Redesigning a nanobody against adenylyl-sulfate kinase

The starting design is a nanobody (VHH) modelled against adenylyl-sulfate kinase from a Cytophagales bacterium, with all three CDRs and part of its framework touching the target.

Target: MILWIAGQSKSGKTTLAKEFIKRIPDAVHLDGDRMRDTINKDLGLSQSDREENCWRIARLASELESQGKDVIVSVIAPYRELRWDIKRTIDCNFIILQGGMEHPDYPFEYDECACHSSSRNCAN

Starting nanobody: QVQLVESGGGLVQAGGSLRLSCAASGFTISGLNVWWYRQAPGKEREWVAAIDGALDNTWYADSVKGRFTISRDNAKNTVYLQMNSLKPEDTAVYYCNVLDLVSPDEVVEYWGQGTQVTVSA

Computed backbone of the complex, before any changes:
């Protein structure tokens, strides 16, 4: 199983991912900031680099799942079409968090399902 | 007052079925992450099934995959665990847990009292 927690910076992606990691034994956490500090150090902040970052993480998640791991991903993934392409290519589920800080250069493109303030999550 | 109440437990023969309910009061369960745990006597609590705030995002422990189904009824403010093909090793107290991300840095949890499931050979 691959679970992708997406949303704006400061929406609580990493906080929620850590709760899932505590609850699912032996799950692997692929955090966007940690990947950019390690295997994705070469990537910048352009749209093409953000898409490449997401695709590298998606391919890594798929490989880990093929080895029998559950994978929790916490990455912004702001582009709706990108999330749809990833979902079609690998068998993953998206949780899209509301709130946080919008960045003017890559505003978050929400899907049709919008969560109210009483609901913290909205699946893709 | 915030409460979670599990129900639907009982005694059943191996191969039988039960449906557990987790009903929320004092808050809305819609859009929240809901987990089922179980704890057998003398064992650690273990995760069984989860459903996120979405209708189709469900996860199961390997020991219950294909036998158990978690679902949500937001109109009744309730989450269900359908348990089929029950085995004696499924005997446990089953607990419902609701996880609410109330801020970017803070999670709040609610726990039910548990419901006993006993599967006889």
């Amino acid at each position: 199983m691959i679970l992708w927690i997406a949303g704006q910076s400061k929406s609580g992606k990493t906080t929620l991912a850590k709760e899932f990691i505590k609850r699912i034994p032996d799950a692997v956490h692929l955090d966007g900031d940690r990947m950019r500090d390690t295997i994705n150090k070469d990537l910048g902040l352009s749209q093409s680099d953000r898409e490449e970052n997401c695709w590298r993480i998606a391919r890594l998640a798929s490989e880990l799942e093929s080895q029998g791991k559950d994978v929790i991903v916490s990455v912004i993934a702001p582009y709706r079409e990108l999330r749809w392409d990833i979902k079609r290519t690998i068998d993953c589920n998206f949780i899209i968090l509301q709130g946080g800080m919008e960045h003017p250069d890559y505003p978050f493109e929400y899907d049709e399902c919008a969560c109210h303030s009483s609901s913290r999550n909205c699946a893709n | 007052q915030v409460q979670l109440v599990e129900s639907g437990g009982g005694l059943v023969q191996a191969g039988g079925s039960l449906r557990l309910s987790c009903a929320a009061s004092g808050f809305t369960i819609s859009g929240l992450n809901v987990w089922w745990y179980r704890q057998a006597p003398g064992k650690e609590r273990e995760w069984v099934a989860a459903i996120d705030g979405a209708l189709d995002n469900t996860w199961y422990a390997d020991s219950v995959k294909g036998r158990f189904t978690i679902s949500r009824d937001n109109a009744k403010n309730t989450v269900y665990l359908q348990m089929n093909s029950l085995k004696p090793e499924d005997t446990a107290v089953y607990y419902c847990n609701v996880l609410d991300l109330v801020s970017p840095d803070e999670v709040v949890e609610y726990w039910g009292q548990g419901t006993q499931v006993t599967v006889s050979a």

Numbering runs sequentially along each chain, not by an antibody scheme, and residues are the nanobody's unless marked as the target's. N33, W35, W47 and W59 cover a hydrophobic patch that includes target F20, I24 and I95. Y37, N97 and E109 make polar contacts with target R23, while L101 and P104 sit where the target's K10 to G12 loop enters a helix. All structures and binding outcomes here are computational predictions, with no measurement behind them. Each design is compared with the incumbent, the best design so far.

1. N33D/E109R is predicted to bind far more weakly than the starting design. No reliable pose emerges, so only the old contacts offer clues. N33 lies against target F20, an awkward place for a charge. E109 forms a salt bridge with target R23, which an arginine would probably repel, even if it suits nearby target E19.

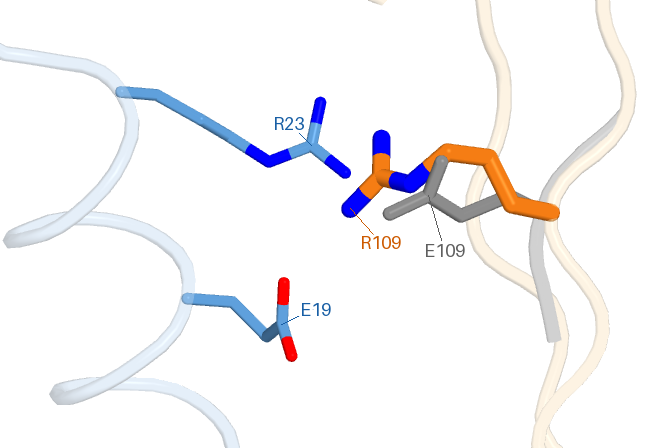
E109R overlaid on the earlier pose near target E19 and R23, with the old side chain gray, the new one orange and target residues blue. These views use one predicted model apiece and draw its polar contacts as dashes; some don't hold up in repeat predictions, and the text doesn't count them.

2. With L101E/P104N, the modelled interface deteriorates sharply, and the nanobody cannot be placed with confidence. In the incumbent, L101 rests on target G12, T15 and L97, and P104 on target K10. Polar replacements may cost that nonpolar packing, though either edit could be responsible.

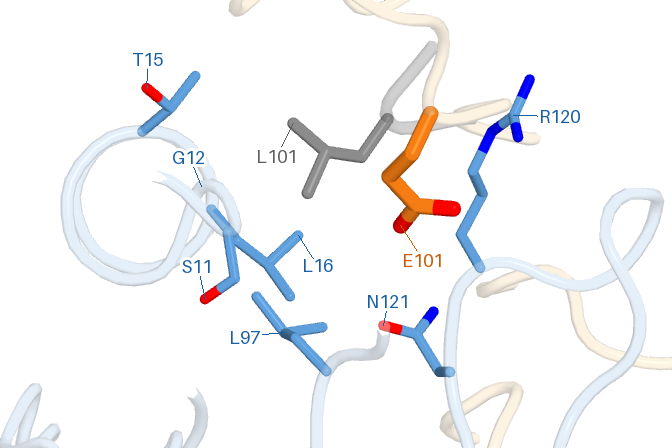
L101E superimposed on the earlier pose, near target G12, T15 and L97.

3. L32K/D100P is expected to hurt badly and leaves the pose uncertain. Proline removes the salt bridge from D100 to target R120 and may distort CDR3. Lysine adds a positive charge where L32 grazes that same arginine.

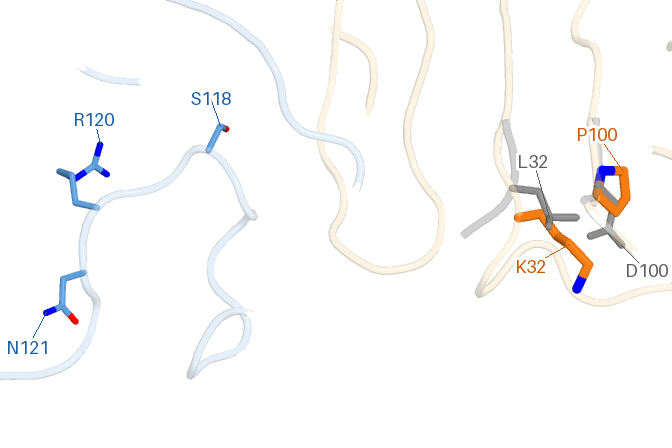
L32K/D100P beside target S118, R120 and N121.

4. D52T/S103G is predicted to boost binding and becomes the incumbent. Position 52 trades its contact with target I95 for one with target F20, and W59 gains target I72. Removing a charge from this hydrophobic patch is a plausible reason. Position 103 has no lasting contact before or after, but glycine could contribute through loop shape.

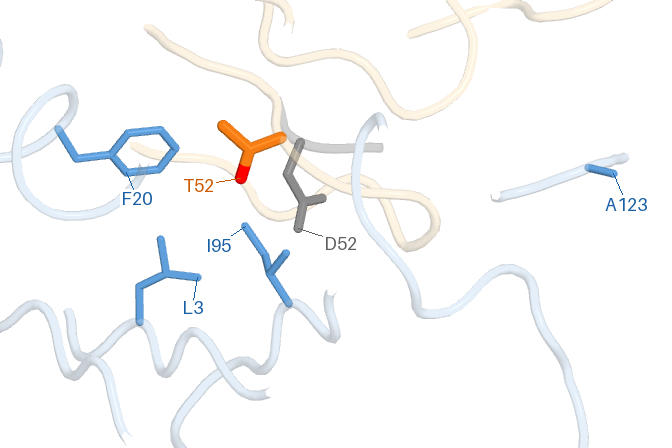
D52T among target L3, F20 and I95.

5. The modelled interaction gets weaker with G53V/A54Y. V53 only skims target I95, as glycine does, while Y54 makes fuller contact with target C122 and W59 picks up target F20. These gains do not explain the decline.

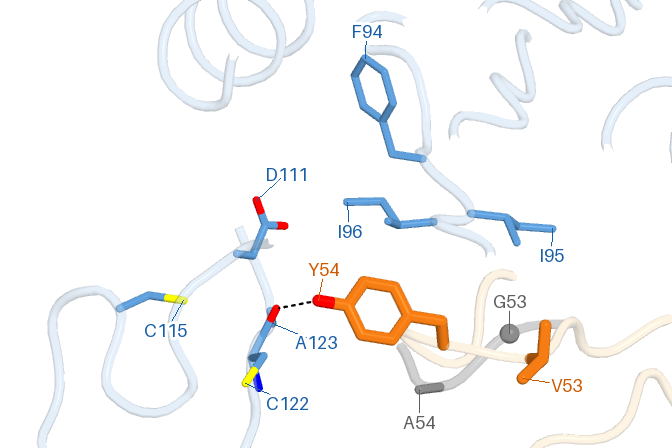
G53V/A54Y near target I95, C115 and C122.

6. G31S/G103P is predicted to diminish binding. Neither glycine has a steady partner, whereas S31 brushes target N121 and P103 meets target S11. However, W47 loses target I24 and L101 loses target L97, so the design may be exchanging useful hydrophobic packing for minor peripheral contacts.

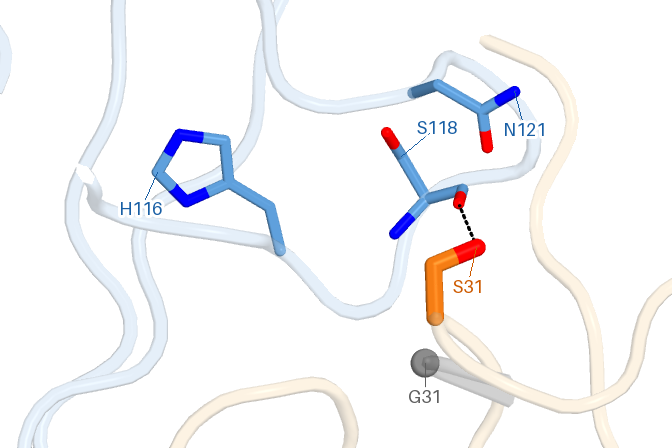
G31S with target H116, S118 and N121.

7. A54D/L55D leaves predicted binding about the same, so the incumbent stays. D54 drops alanine's faint contacts with target C115 and C122. Position 55 leaves target H116 and just grazes target F94, and W59 loses target I72. Apparently the side chains at 54 and 55 contribute little.

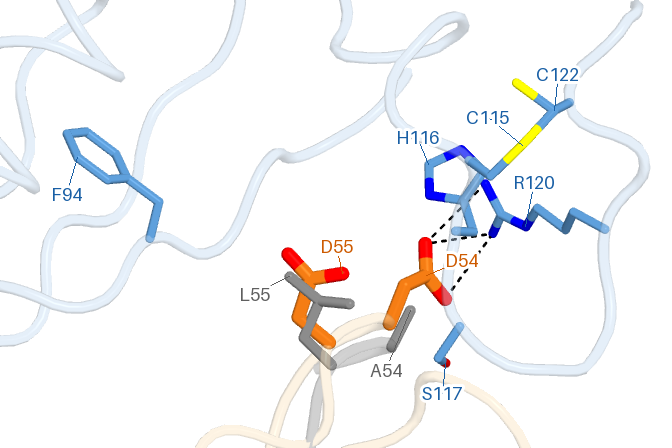
A54D/L55D near target F94, C115, H116 and C122.

8. G31H/N57Y makes no appreciable difference to the modelled interaction and is not kept. H31 gains a hydrogen bond to target N124, and W59 reaches target F20. Y57 still lies against target N93 but lacks asparagine's hydrogen bond to the backbone of target F94, and Y37 loses its bond to target R23. The gains and losses may cancel.

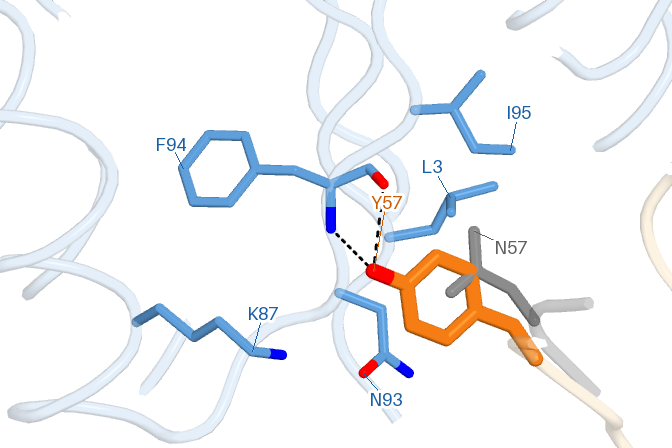
N57Y beside target N93, F94 and I95.

9. For G53R/V107P, the prediction is much weaker binding, with no dependable pose. G53 sits close to target I95, where a long, charged side chain may not fit. V107 contacts target E19, and proline there could strain the CDR3 backbone. The two effects cannot be separated.

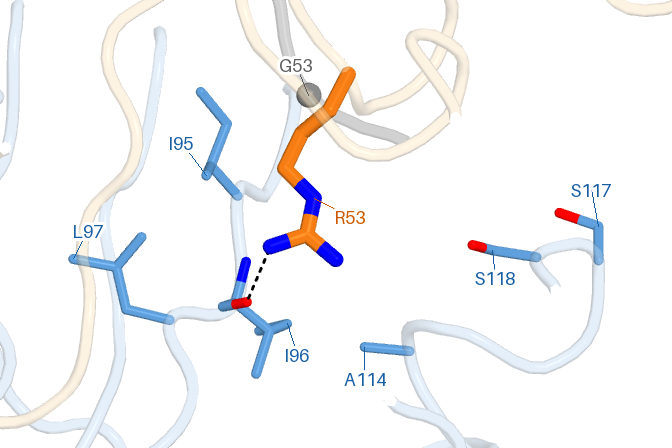
G53R near target I95, I96 and L97.

10. N33Y/T52L is predicted to bind more tightly and becomes the incumbent, carrying G103 along. Where N33 contacts only target F20, Y33 spans target L16, F20 and I95, while L52 keeps the contact with target F20. Fuller coverage of the hydrophobic patch probably helps, though neither edit is tested alone. Y37 loses its hydrogen bond to target R23, but E109 is no longer close to the like charge of target E19.

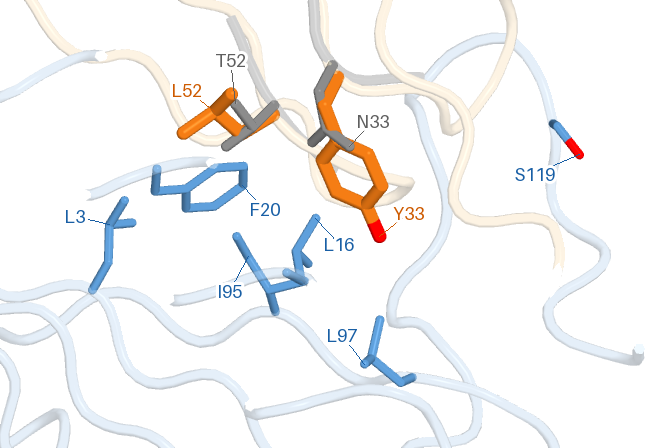
N33Y/T52L with target L16, F20 and I95.

11. The modelled interface deteriorates with W35M/E106L. Methionine reaches the same target residues as tryptophan, F20, R23 and I24, and position 106 still only brushes target T15. Yet N97 loses its hydrogen bond to target R23 and L99 loses target E19, suggesting that the edits unsettle neighboring contacts.

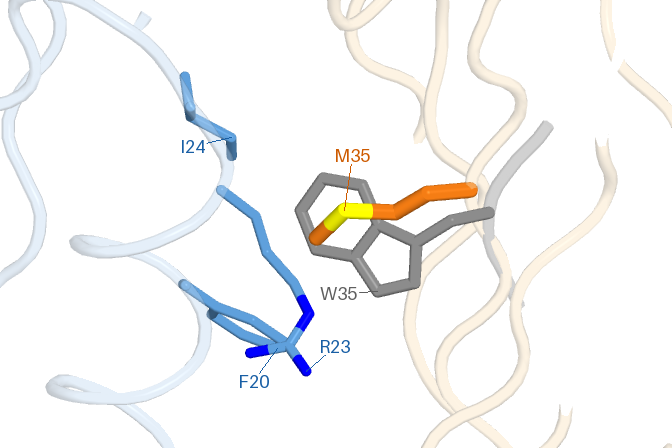
W35M against target F20, R23 and I24.

12. D56G/L101M is expected to hurt. Position 56 has no stable contact either way. M101 keeps target G12 but swaps target T15 and L97 for target L16, and P104 comes away from target K10. Branched leucine may simply fit this spot better.

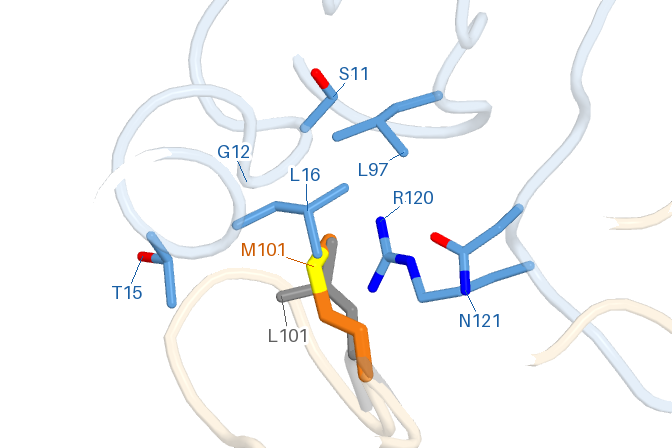
L101M among target G12, T15, L16 and L97.

13. Y33W/V107P makes the modelled interaction far weaker. W33 adds target L97 and N121 to tyrosine's contacts, P107 adds target T15, and D105 hydrogen-bonds to that threonine. Meanwhile W59, L101 and P104 lose target I72, T15 and K10, respectively. The larger ring or the proline may displace established packing. V107P also appears in design 9, making it a suspect without isolating it.

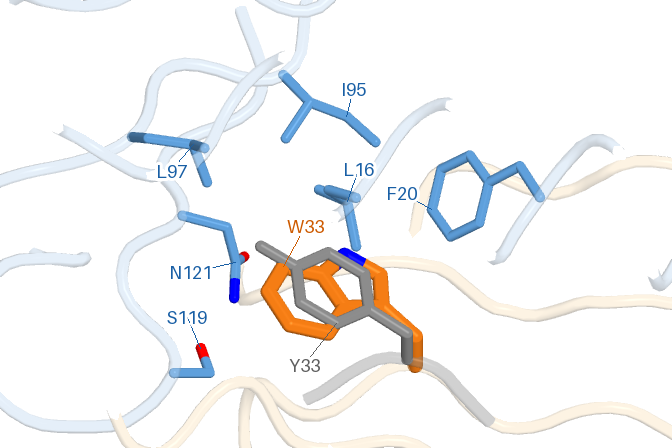
Y33W with target L16, F20, I95, L97 and N121.

14. Predicted binding is roughly unchanged by W35D/L99M, and the incumbent remains. D35 replaces tryptophan's packing with a salt bridge to target R23, and M99 adds target L16. Y33 and W47 both gain target R23, but Y33 leaves target L16 and I95, and N57 loses its bond to target F94. The new contacts seem to compensate, so tryptophan is not indispensable at 35.

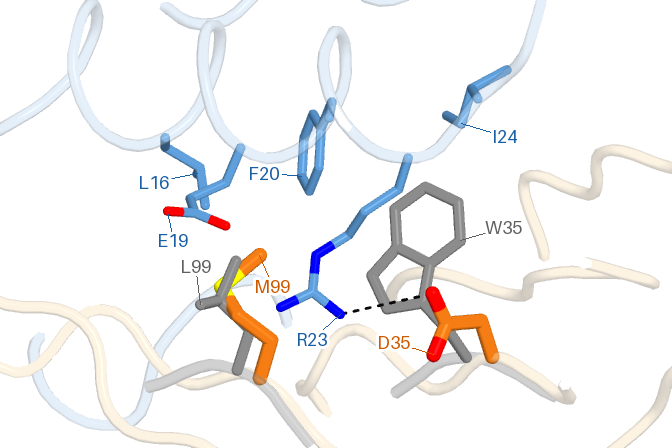
W35D/L99M along target L16, E19, F20, R23 and I24.

15. Y33V/W35Q is predicted to diminish binding greatly, and no trustworthy pose results. Two aromatic rings that together cover target L16, F20, R23, I24 and I95 disappear at once. Valine is probably too short to substitute, and glutamine cannot offer aspartate's salt bridge.

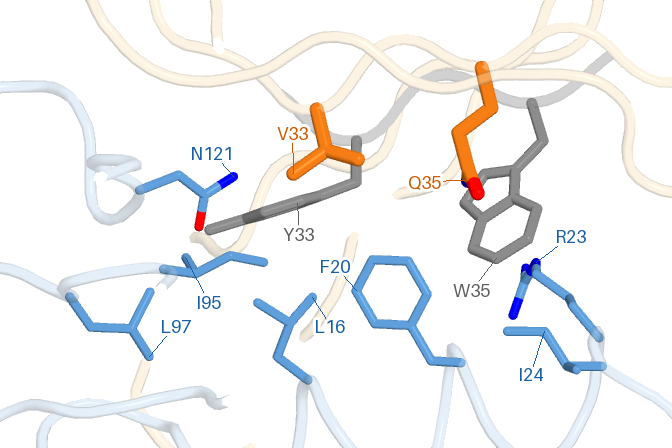
Y33V/W35Q near target L16, F20, R23, I24 and I95.

16. With L52D/P104S, the modelled interface deteriorates severely. S104 preserves proline's contact with target K10 and the backbone hydrogen bond to target T15, but D52 leaves target F20 and only skims target I95. The pose shifts: W59 moves from target I24, D70 and I72 to target F20 and I95, and Y37 regains target R23. The restored charge at 52 is the likelier cause, in keeping with design 4.

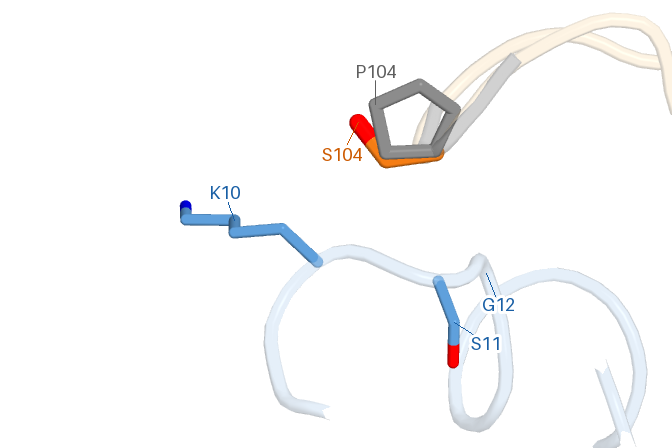
P104S beside target K10, S11 and G12.

The best design overall is design 10. It differs from the start by N33Y/D52L/S103G and is predicted to bind far more tightly, with a confidently modelled interface.

Final nanobody: QVQLVESGGGLVQAGGSLRLSCAASGFTISGLYVWWYRQAPGKEREWVAAILGALDNTWYADSVKGRFTISRDNAKNTVYLQMNSLKPEDTAVYYCNVLDLVGPDEVVEYWGQGTQVTVSA

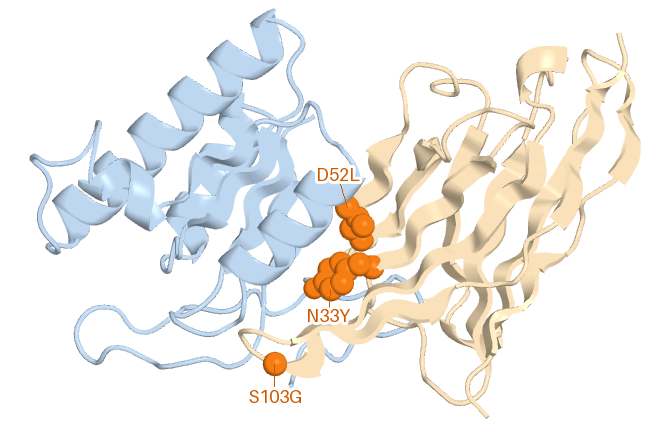
The final complex, with the target pale blue, the nanobody pale orange and the side chains that differ from the start as orange spheres.

The predictions favor uncharged, hydrophobic coverage of target L16, F20 and I95, with tyrosine at 33 and leucine at 52. W35, W47 and W59 extend that surface over target I24 and toward target L3 and I72. Around it, the favored design keeps N97 and E109 as polar partners for target R23, N57 on the backbone of target F94, and nonpolar L99, L101, P104 and V107 along the target's helix and adjoining loop, with glycine at 103.

The predictions argue against acidic residues at 33, 52 and 101, a positive charge at 109, larger residues at 53, new prolines in CDR3, and removing both rings at 33 and 35. Each warning rests on paired edits and is therefore tentative. Charge appears tolerable at 54 and 55, or at 35 when it pairs with target R23, but extra contacts bring no predicted gain when the central packing suffers for them.